How can an antibody grip a surface where acidic and basic side chains sit right beside small nonpolar patches? That is the problem posed by this largely helical site on the 50S ribosomal protein L7ae from Atribacterota. All structures and binding effects here are computed predictions, not experimental measurements.

Target sequence: MGLEELRTAKRVVGMRETQRAIERGRAKKVFVALDVDAPIREAIVALAREKNVPVEYVENARELGRVCGIEVRSSCAAIVEEQKG

Starting antibody Fv: VH: QVQLVQSGAEVKKPGASVKVSCKASGYTFTDHDIHWVRQAPGQGLEWMGYILTEVGYTKYAQNFQDRVTMTRDTSISTAYMELSRLRSDDTAVYYCARYGASPSSLGGLLYWGQGTTVTVSS VL: DIVMSQSPSSLSASVGDRVTITCKSSQSLYSSDVDKNLLAWYQQKPGKSPKLLIYWASSRASGVPDRFSGSGSGTDFTLTISSLQPEDFATYYCQQYKESSTFGQGTKLEIK

A model of the two together, with the target as the first chain:
């Protein structure tokens, strides 16, 4: 299951950290909540696609935040490389 | 050369439904949402909602929530907007549109279809 | 819902004039996620689809003449045409795209 993979993996959470991880080539997979506003979602998905990073949609931002260990909603998160190279 | 080409004008009676199509070309259809915006004669622009073309998720403006259905067919790169229980005040030009999004740019609605005139009259 | 109020509803001006159109939102349009104000401006000529002029409140879309500029932040926004040309007569709309989307009611610009 995609969300369970996120729970146990090295990850970053939130749009700024996810965007940085994609830009730096560290992101292995991006998770994006469906219940966030379209402009925000489109921006992160476009970046992930440009960098050939897989995207998985999740139903809501509260669940995404919870899996990442935060008590607030998160619009996106990424599984990141454990080692460079 | 992104293009959004819409279906032709429609004349409908009150109580009927209309389904407008929007065929996309010049980009990967599933990479971008399709938004729908209408404009009654002499009036301003009114956002109706969008469809996330990859998975079919939709978000509708509250005023249309109970009458609009947005769908797509990814095999022919086409989005659809269906409005049911038509009233005379649904007479308008209906547009499909797409954001000019890129990784570094949350653009506005950069690409617009040519518009589809729907006339609702007895 | 975010309400957009645009003023004036119409105005007349001469070629060469500086024109300003304002747009106010009922809530801040600033997004910390992207560090931008999620506001756009459109031009629409009779019988035509809207044309994007400005996004992020102040960024000019490609191909838009630099006489068009956008400014403002939070809840107060302005579109400026620094030297009005005959082809600029049109209706102008602001749009918030932070939460769903809402357009202002429009400003009809007539050129004398």
């Amino acid at each position: 299951m995609g969300l369970e993979e996120l729970r146990t993996a090295k990850r970053v959470v939130g749009m700024r950290e996810t965007q940085r991880a994609i830009e730096r080539g560290r992101a292995k997979k991006v998770f994006v909540a469906l219940d966030v506003d379209a402009p925000i979602r489109e921006a992160i998905v476009a970046l992930a696609r440009e960098k050939n990073v897989p995207v998985e949609y999740v139903e809501n931002a509260r669940e995404l935040g919870r899996v990442c260990g935060i008590e607030v909603r998160s619009s996106c998160a990424a599984i990141v490389e454990e080692q460079k190279g | 050369q992104v293009q959004l080409v819409q279906s032709g004008a429609e004349v409908k009676k009150p109580g009927a439904s209309v389904k407008v199509s929007c065929k996309a070309s010049g980009y990967t259809f599933t990479d971008h949402d399709i938004h729908w915006v209408r404009q009654a004669p002499g009036q301003g622009l009114e956002w109706m909602g969008y469809i996330l073309t990859e998975v079919g998720y939709t978000k509708y403006a509250q005023n249309f929530q109970d009458r609009v259905t947005m769908t797509r067919d990814t095999s022919i790169s086409t989005a659809y907007m269906e409005l049911s229980r038509l009233r005379s005040d649904d007479t308008a030009v209906y547009y499909c549109a797409r954001y000019g999004a890129s990784p570094s740019s949350l653009g506005g609605l950069l690409y617009w279809g040519q518009g589809t005139t729907v006339t609702v009259s007895s | 819902d975010i309400v957009m109020s645009q003023s004036p509803s119409s105005l007349s001006a001469s070629v060469g004039d500086r024109v300003t159109i304002t747009c106010k939102s009922s809530q801040s349009l600033y997004s910390s996620d992207v560090d931008k104000n999620l506001l756009a401006w459109y031009q629409q000529k009779p019988g035509k689809s809207p044309k994007l002029l400005i996004y992020w409140a102040s960024s000019r879309a490609s191909g838009v003449p630099d006489r068009f500029s956008g400014s403002g932040s939070g809840t107060d926004f302005t579109l400026t045409i620094s030297s009005l040309q005959p082809e600029d007569f049109a209706t102008y709309y602001c749009q918030q795209y932070k939460e769903s989307s809402t357009f202002g009611q429009g400003t009809k610009l007539e050129i004398k």

Numbering runs sequentially along each chain. Binder residues are marked heavy-chain or light-chain, and each variant is compared with the baseline, the best design so far.

Problem: Should heavy-chain L52D with heavy-chain Y57V be avoided?

Solution: Yes, predicted binding drops sharply. In the baseline's CDR-H2, the leucine rests against target R41 and Y57, while the tyrosine touches target L34 and hydrogen-bonds to its backbone. The variant cannot be placed reliably. Lost nonpolar surface is a plausible cause, but neither mutation can be singled out.

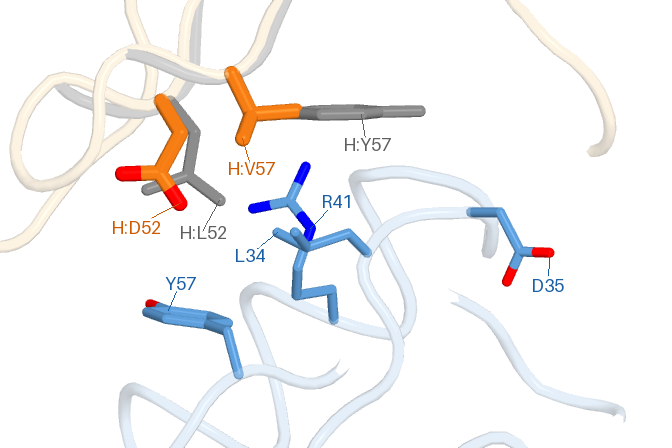
Heavy-chain L52D and Y57V, overlaid on the baseline pose near target L34, R41 and Y57, with old side chains gray, new ones orange and target residues blue. Throughout, dashed lines are the polar contacts of just the one model drawn; only those that persist from model to model count as bonds in the text.

Problem: Does heavy-chain P103N bring about stronger binding than the baseline's?

Solution: No, modelled binding weakens. This CDR-H3 proline lies against target E50, and the asparagine variant has no dependable pose. Proline's rigid ring may help hold the loop in shape.

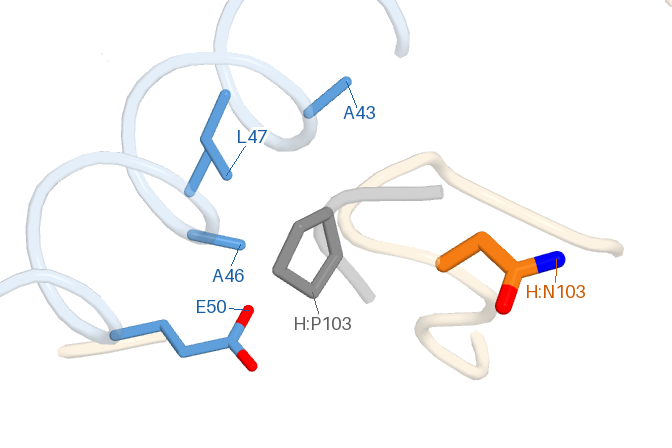
Heavy-chain P103N, overlaid on the baseline pose near target A46, L47 and E50.

Problem: What happens to affinity when heavy-chain L106S is introduced?

Solution: Predicted affinity holds steady, so the baseline stays. The CDR-H3 leucine covers target P39 and A43, whereas serine only grazes that proline. A new hydrogen bond from heavy-chain H32 to target E42 may offset the loss.

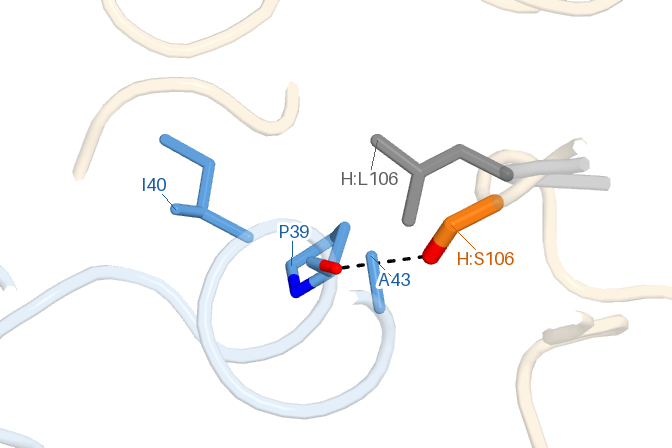
Heavy-chain L106S beside target P39, I40 and A43.

Problem: Should heavy-chain D33I with heavy-chain S102I be avoided?

Solution: Yes, computed binding falls steeply, and no reliable pose emerges. The CDR-H1 aspartate forms a salt bridge with target R41, while the CDR-H3 serine just brushes target A46. Isoleucine cannot pair with a charge, a likely cost, though the two effects are not separated.

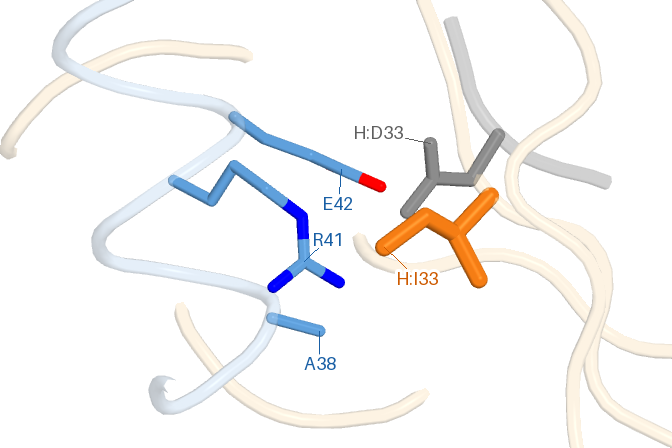
Heavy-chain D33I beside target A38, R41 and E42.

Problem: Do heavy-chain Y99V and light-chain Y97L together strengthen binding?

Solution: Yes, stronger binding is predicted, and both enter the baseline. The CDR-H3 tyrosine skims target P39 and E42, and valine skims only the latter. In CDR-L3, leucine takes over tyrosine's contact with target P39. Elsewhere, heavy-chain D31 and H32 gain hydrogen bonds to target R49 and E42 respectively, while heavy-chain K59 loses its salt bridge to target D37. The smaller pair may let neighbouring loops settle.

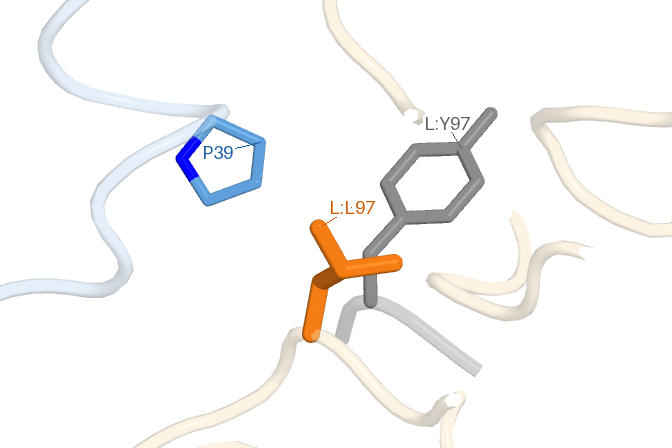
Light-chain Y97L beside target P39.

Problem: What happens to affinity with light-chain S32W and light-chain L97W?

Solution: Predicted affinity falls. The CDR-L1 tryptophan trades serine's faint touch on target R16 for contact with target G14 and S74. The CDR-L3 tryptophan gives up leucine's hold on target P39 and scarcely reaches target D37. Heavy-chain D31 also leaves target R49, suggesting that the added bulk disturbs the fit.

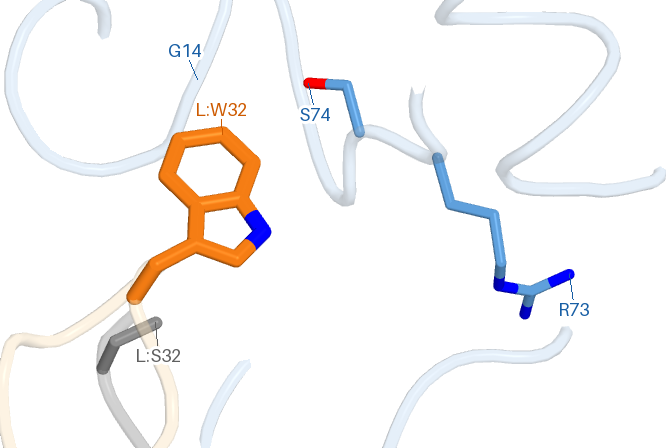
Light-chain S32W beside target G14, R73 and S74.

Problem: Should heavy-chain V99F be avoided?

Solution: No, it boosts predicted binding and joins the baseline. Where valine hardly meets target E42, phenylalanine presses against target A38, P39 and E42. This probably outweighs two backbone hydrogen bonds lost elsewhere. The original tyrosine makes little contact despite its similar ring, perhaps because of its hydroxyl or its different light-chain surroundings.

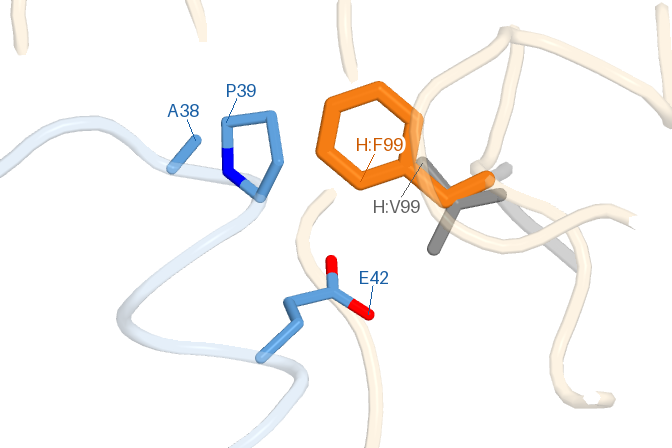
Heavy-chain V99F beside target A38, P39 and E42.

Problem: Do heavy-chain L52E and light-chain D33E bring about stronger binding?

Solution: No, modelled binding weakens greatly. The heavy-chain glutamate keeps leucine's contact with target Y57, adds a hydrogen bond to it and touches target R41. The light-chain glutamate preserves aspartate's contacts with target M15, I40 and S75. Although heavy-chain Y50 loses its packing against target R41, the contacts do not explain so large a drop.

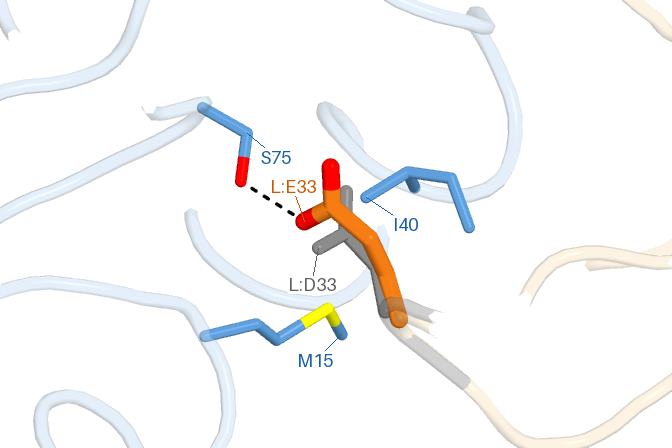
Light-chain D33E beside target M15, I40 and S75.

Problem: What happens to affinity when heavy-chain D33R and heavy-chain Y50D are introduced?

Solution: Computed affinity plunges, leaving no trustworthy pose. Both original residues hold target R41, the aspartate by a salt bridge and the CDR-H2 tyrosine by packing and a hydrogen bond. The ring also covers target A38. Together, the mutations probably dismantle this arrangement.

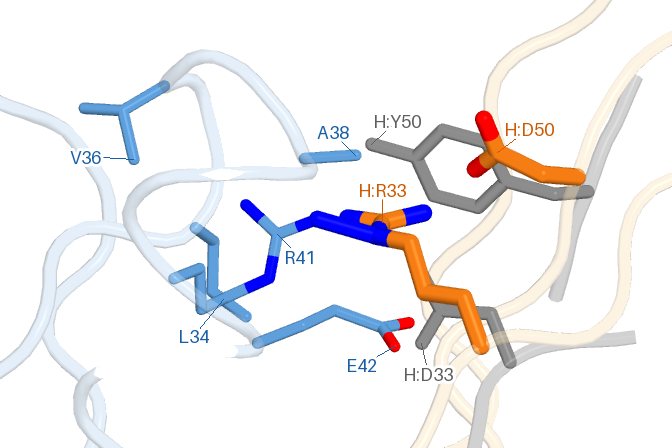
Heavy-chain D33R and Y50D beside target A38, R41 and E42.

Problem: Should heavy-chain D33N be avoided?

Solution: Yes, predicted binding drops severely, and the pose is uncertain. Asparagine has nearly the shape of aspartate but no charge. This single mutation therefore suggests that the salt bridge to target R41 matters far more than any repulsion from nearby target E42.

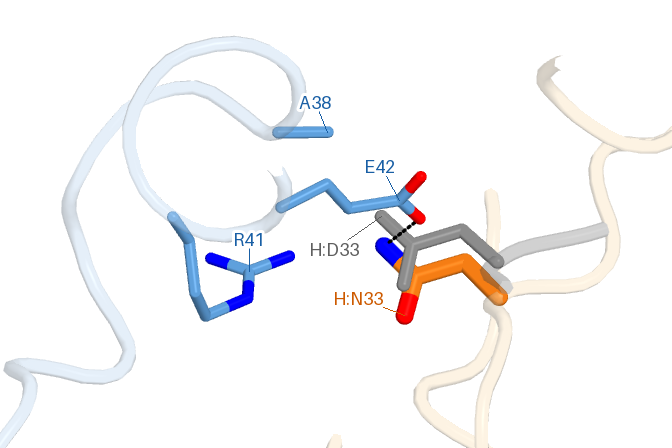
Heavy-chain D33N beside target A38, R41 and E42.

Problem: Do heavy-chain D33E and light-chain S31G give stronger binding than the baseline's?

Solution: No, binding is expected to weaken. Glutamate keeps the salt bridge to target R41, but glycine gives up serine's slight touch on target I40, and heavy-chain E54 loses hold of target Y57. Either the longer acid or a more flexible CDR-L1 could be responsible.

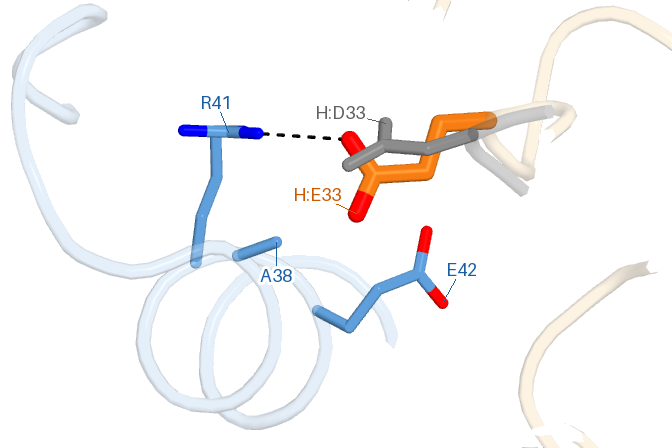
Heavy-chain D33E beside target A38, R41 and E42.

Problem: What happens to affinity with light-chain D33W?

Solution: Modelled affinity falls. The CDR-L1 aspartate sits against target M15 and I40 and hydrogen-bonds to target S75. Tryptophan touches all three but lacks that bond, and its larger surface apparently does not compensate.

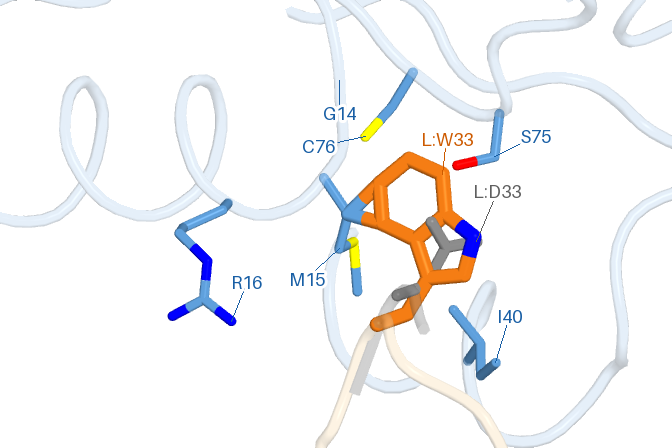
Light-chain D33W beside target M15, I40 and S75.

Problem: Should heavy-chain D33R on its own be avoided?

Solution: Yes, predicted binding drops sharply. Arginine exchanges the salt bridge with target R41 for one with target E42 and hydrogen-bonds to the backbone of target V36 and D37. The pose shifts, and heavy-chain H32 and Y50 lose their hydrogen bonds to target E42 and R41 respectively. The new pairings seem a poor substitute for the network they displace.

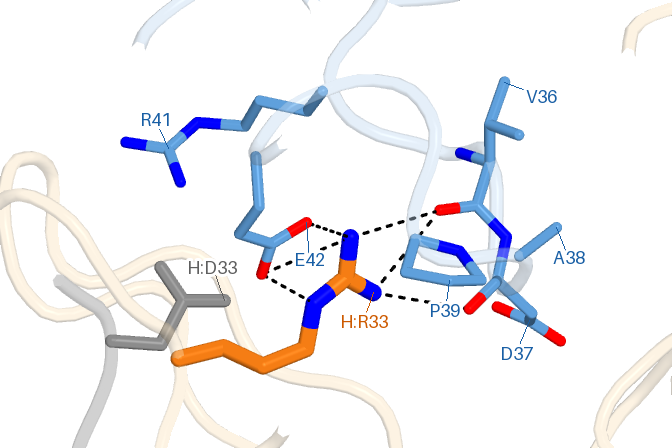
Heavy-chain D33R beside target V36, D37, R41 and E42.

Problem: Does light-chain D33V bring about stronger binding?

Solution: No, computed binding weakens. Valine retains contact with target M15 and I40 but cannot hydrogen-bond to target S75, and light-chain L38 slips off target I40. Both valine and tryptophan lose that bond, pointing to polarity more than size.

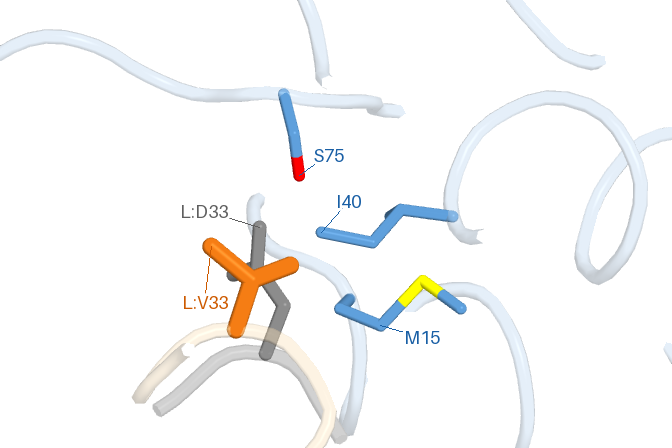
Light-chain D33V beside target M15, I40 and S75.

Problem: What happens to affinity when heavy-chain L106S is introduced into the current baseline?

Solution: Predicted affinity rises, and the mutation is kept. Here leucine lies against target E42 and A43. Serine still touches target E42 and hydrogen-bonds to the backbone of target P39 and A43, while heavy-chain P103 settles onto target A46 and L47. The same mutation is neutral in the starting design, so heavy-chain F99 and light-chain L97, singly or jointly, may position the loop to use the hydroxyl.

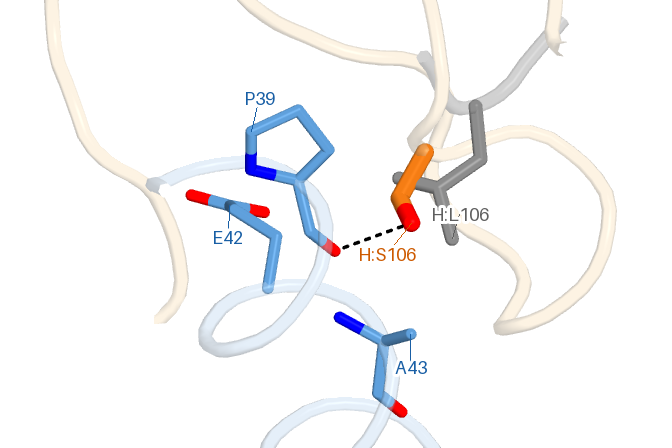
Heavy-chain L106S beside target P39, E42 and A43.

Problem: Should heavy-chain L52N be avoided?

Solution: Not necessarily; it is predicted to be neutral, and the baseline stands. Leucine's packing against target R41 and Y57 dwindles to glancing contact with asparagine. New contacts from heavy-chain V55 to target L34 and from heavy-chain Y57 to target D35 may compensate.

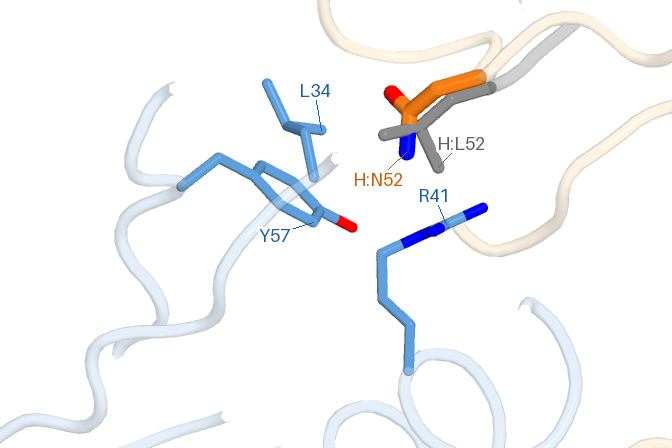
Heavy-chain L52N beside target L34, R41 and Y57.

Problem: Does light-chain S31V bring about stronger binding?

Solution: No; modelled binding roughly matches the baseline, which is retained. Valine meets target I40 more fully than serine does, but light-chain D33 loses its contacts with target M15, I40 and S75. Gain and loss appear to cancel.

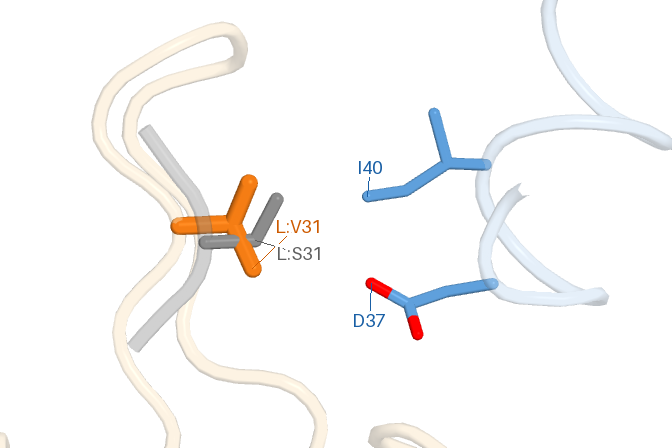
Light-chain S31V beside target D37 and I40.

The best design overall carries heavy-chain Y99F (by way of valine), heavy-chain L106S and light-chain Y97L, and is predicted to bind far better than the start.

Final sequence: VH: QVQLVQSGAEVKKPGASVKVSCKASGYTFTDHDIHWVRQAPGQGLEWMGYILTEVGYTKYAQNFQDRVTMTRDTSISTAYMELSRLRSDDTAVYYCARFGASPSSSGGLLYWGQGTTVTVSS VL: DIVMSQSPSSLSASVGDRVTITCKSSQSLYSSDVDKNLLAWYQQKPGKSPKLLIYWASSRASGVPDRFSGSGSGTDFTLTISSLQPEDFATYYCQQLKESSTFGQGTKLEIK

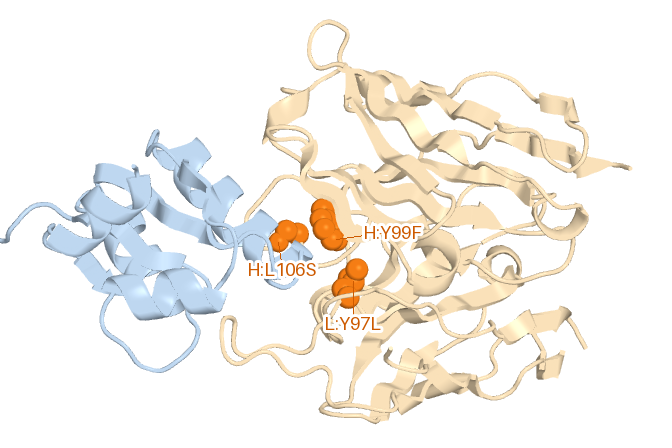
The final complex, with the target pale blue, the binder pale orange and side chains that differ from the start as orange spheres.

The predictions favor a binder built around target R41, with an aspartate at heavy-chain 33 to pair with it and heavy-chain Y50 and L52 alongside, though asparagine is tolerated in place of that leucine. Around target P39, they favor phenylalanine at heavy-chain 99, leucine at light-chain 97 and, in that setting, serine at heavy-chain 106 to reach the target backbone. They also favor keeping heavy-chain P103 against the helix and light-chain D33 bonded to target S75. Further acids complete the modelled interface, with heavy-chain D31 and E54 meeting target R49 and light-chain D35 meeting target R16.

The clearest predicted penalty comes from removing or reversing the charge at heavy-chain 33, with smaller ones for nonpolar residues at light-chain 33 and asparagine at heavy-chain 103. Acids at heavy-chain 52 and tryptophans at light-chain 32 and 97 also warrant caution, although that evidence comes only from paired mutations.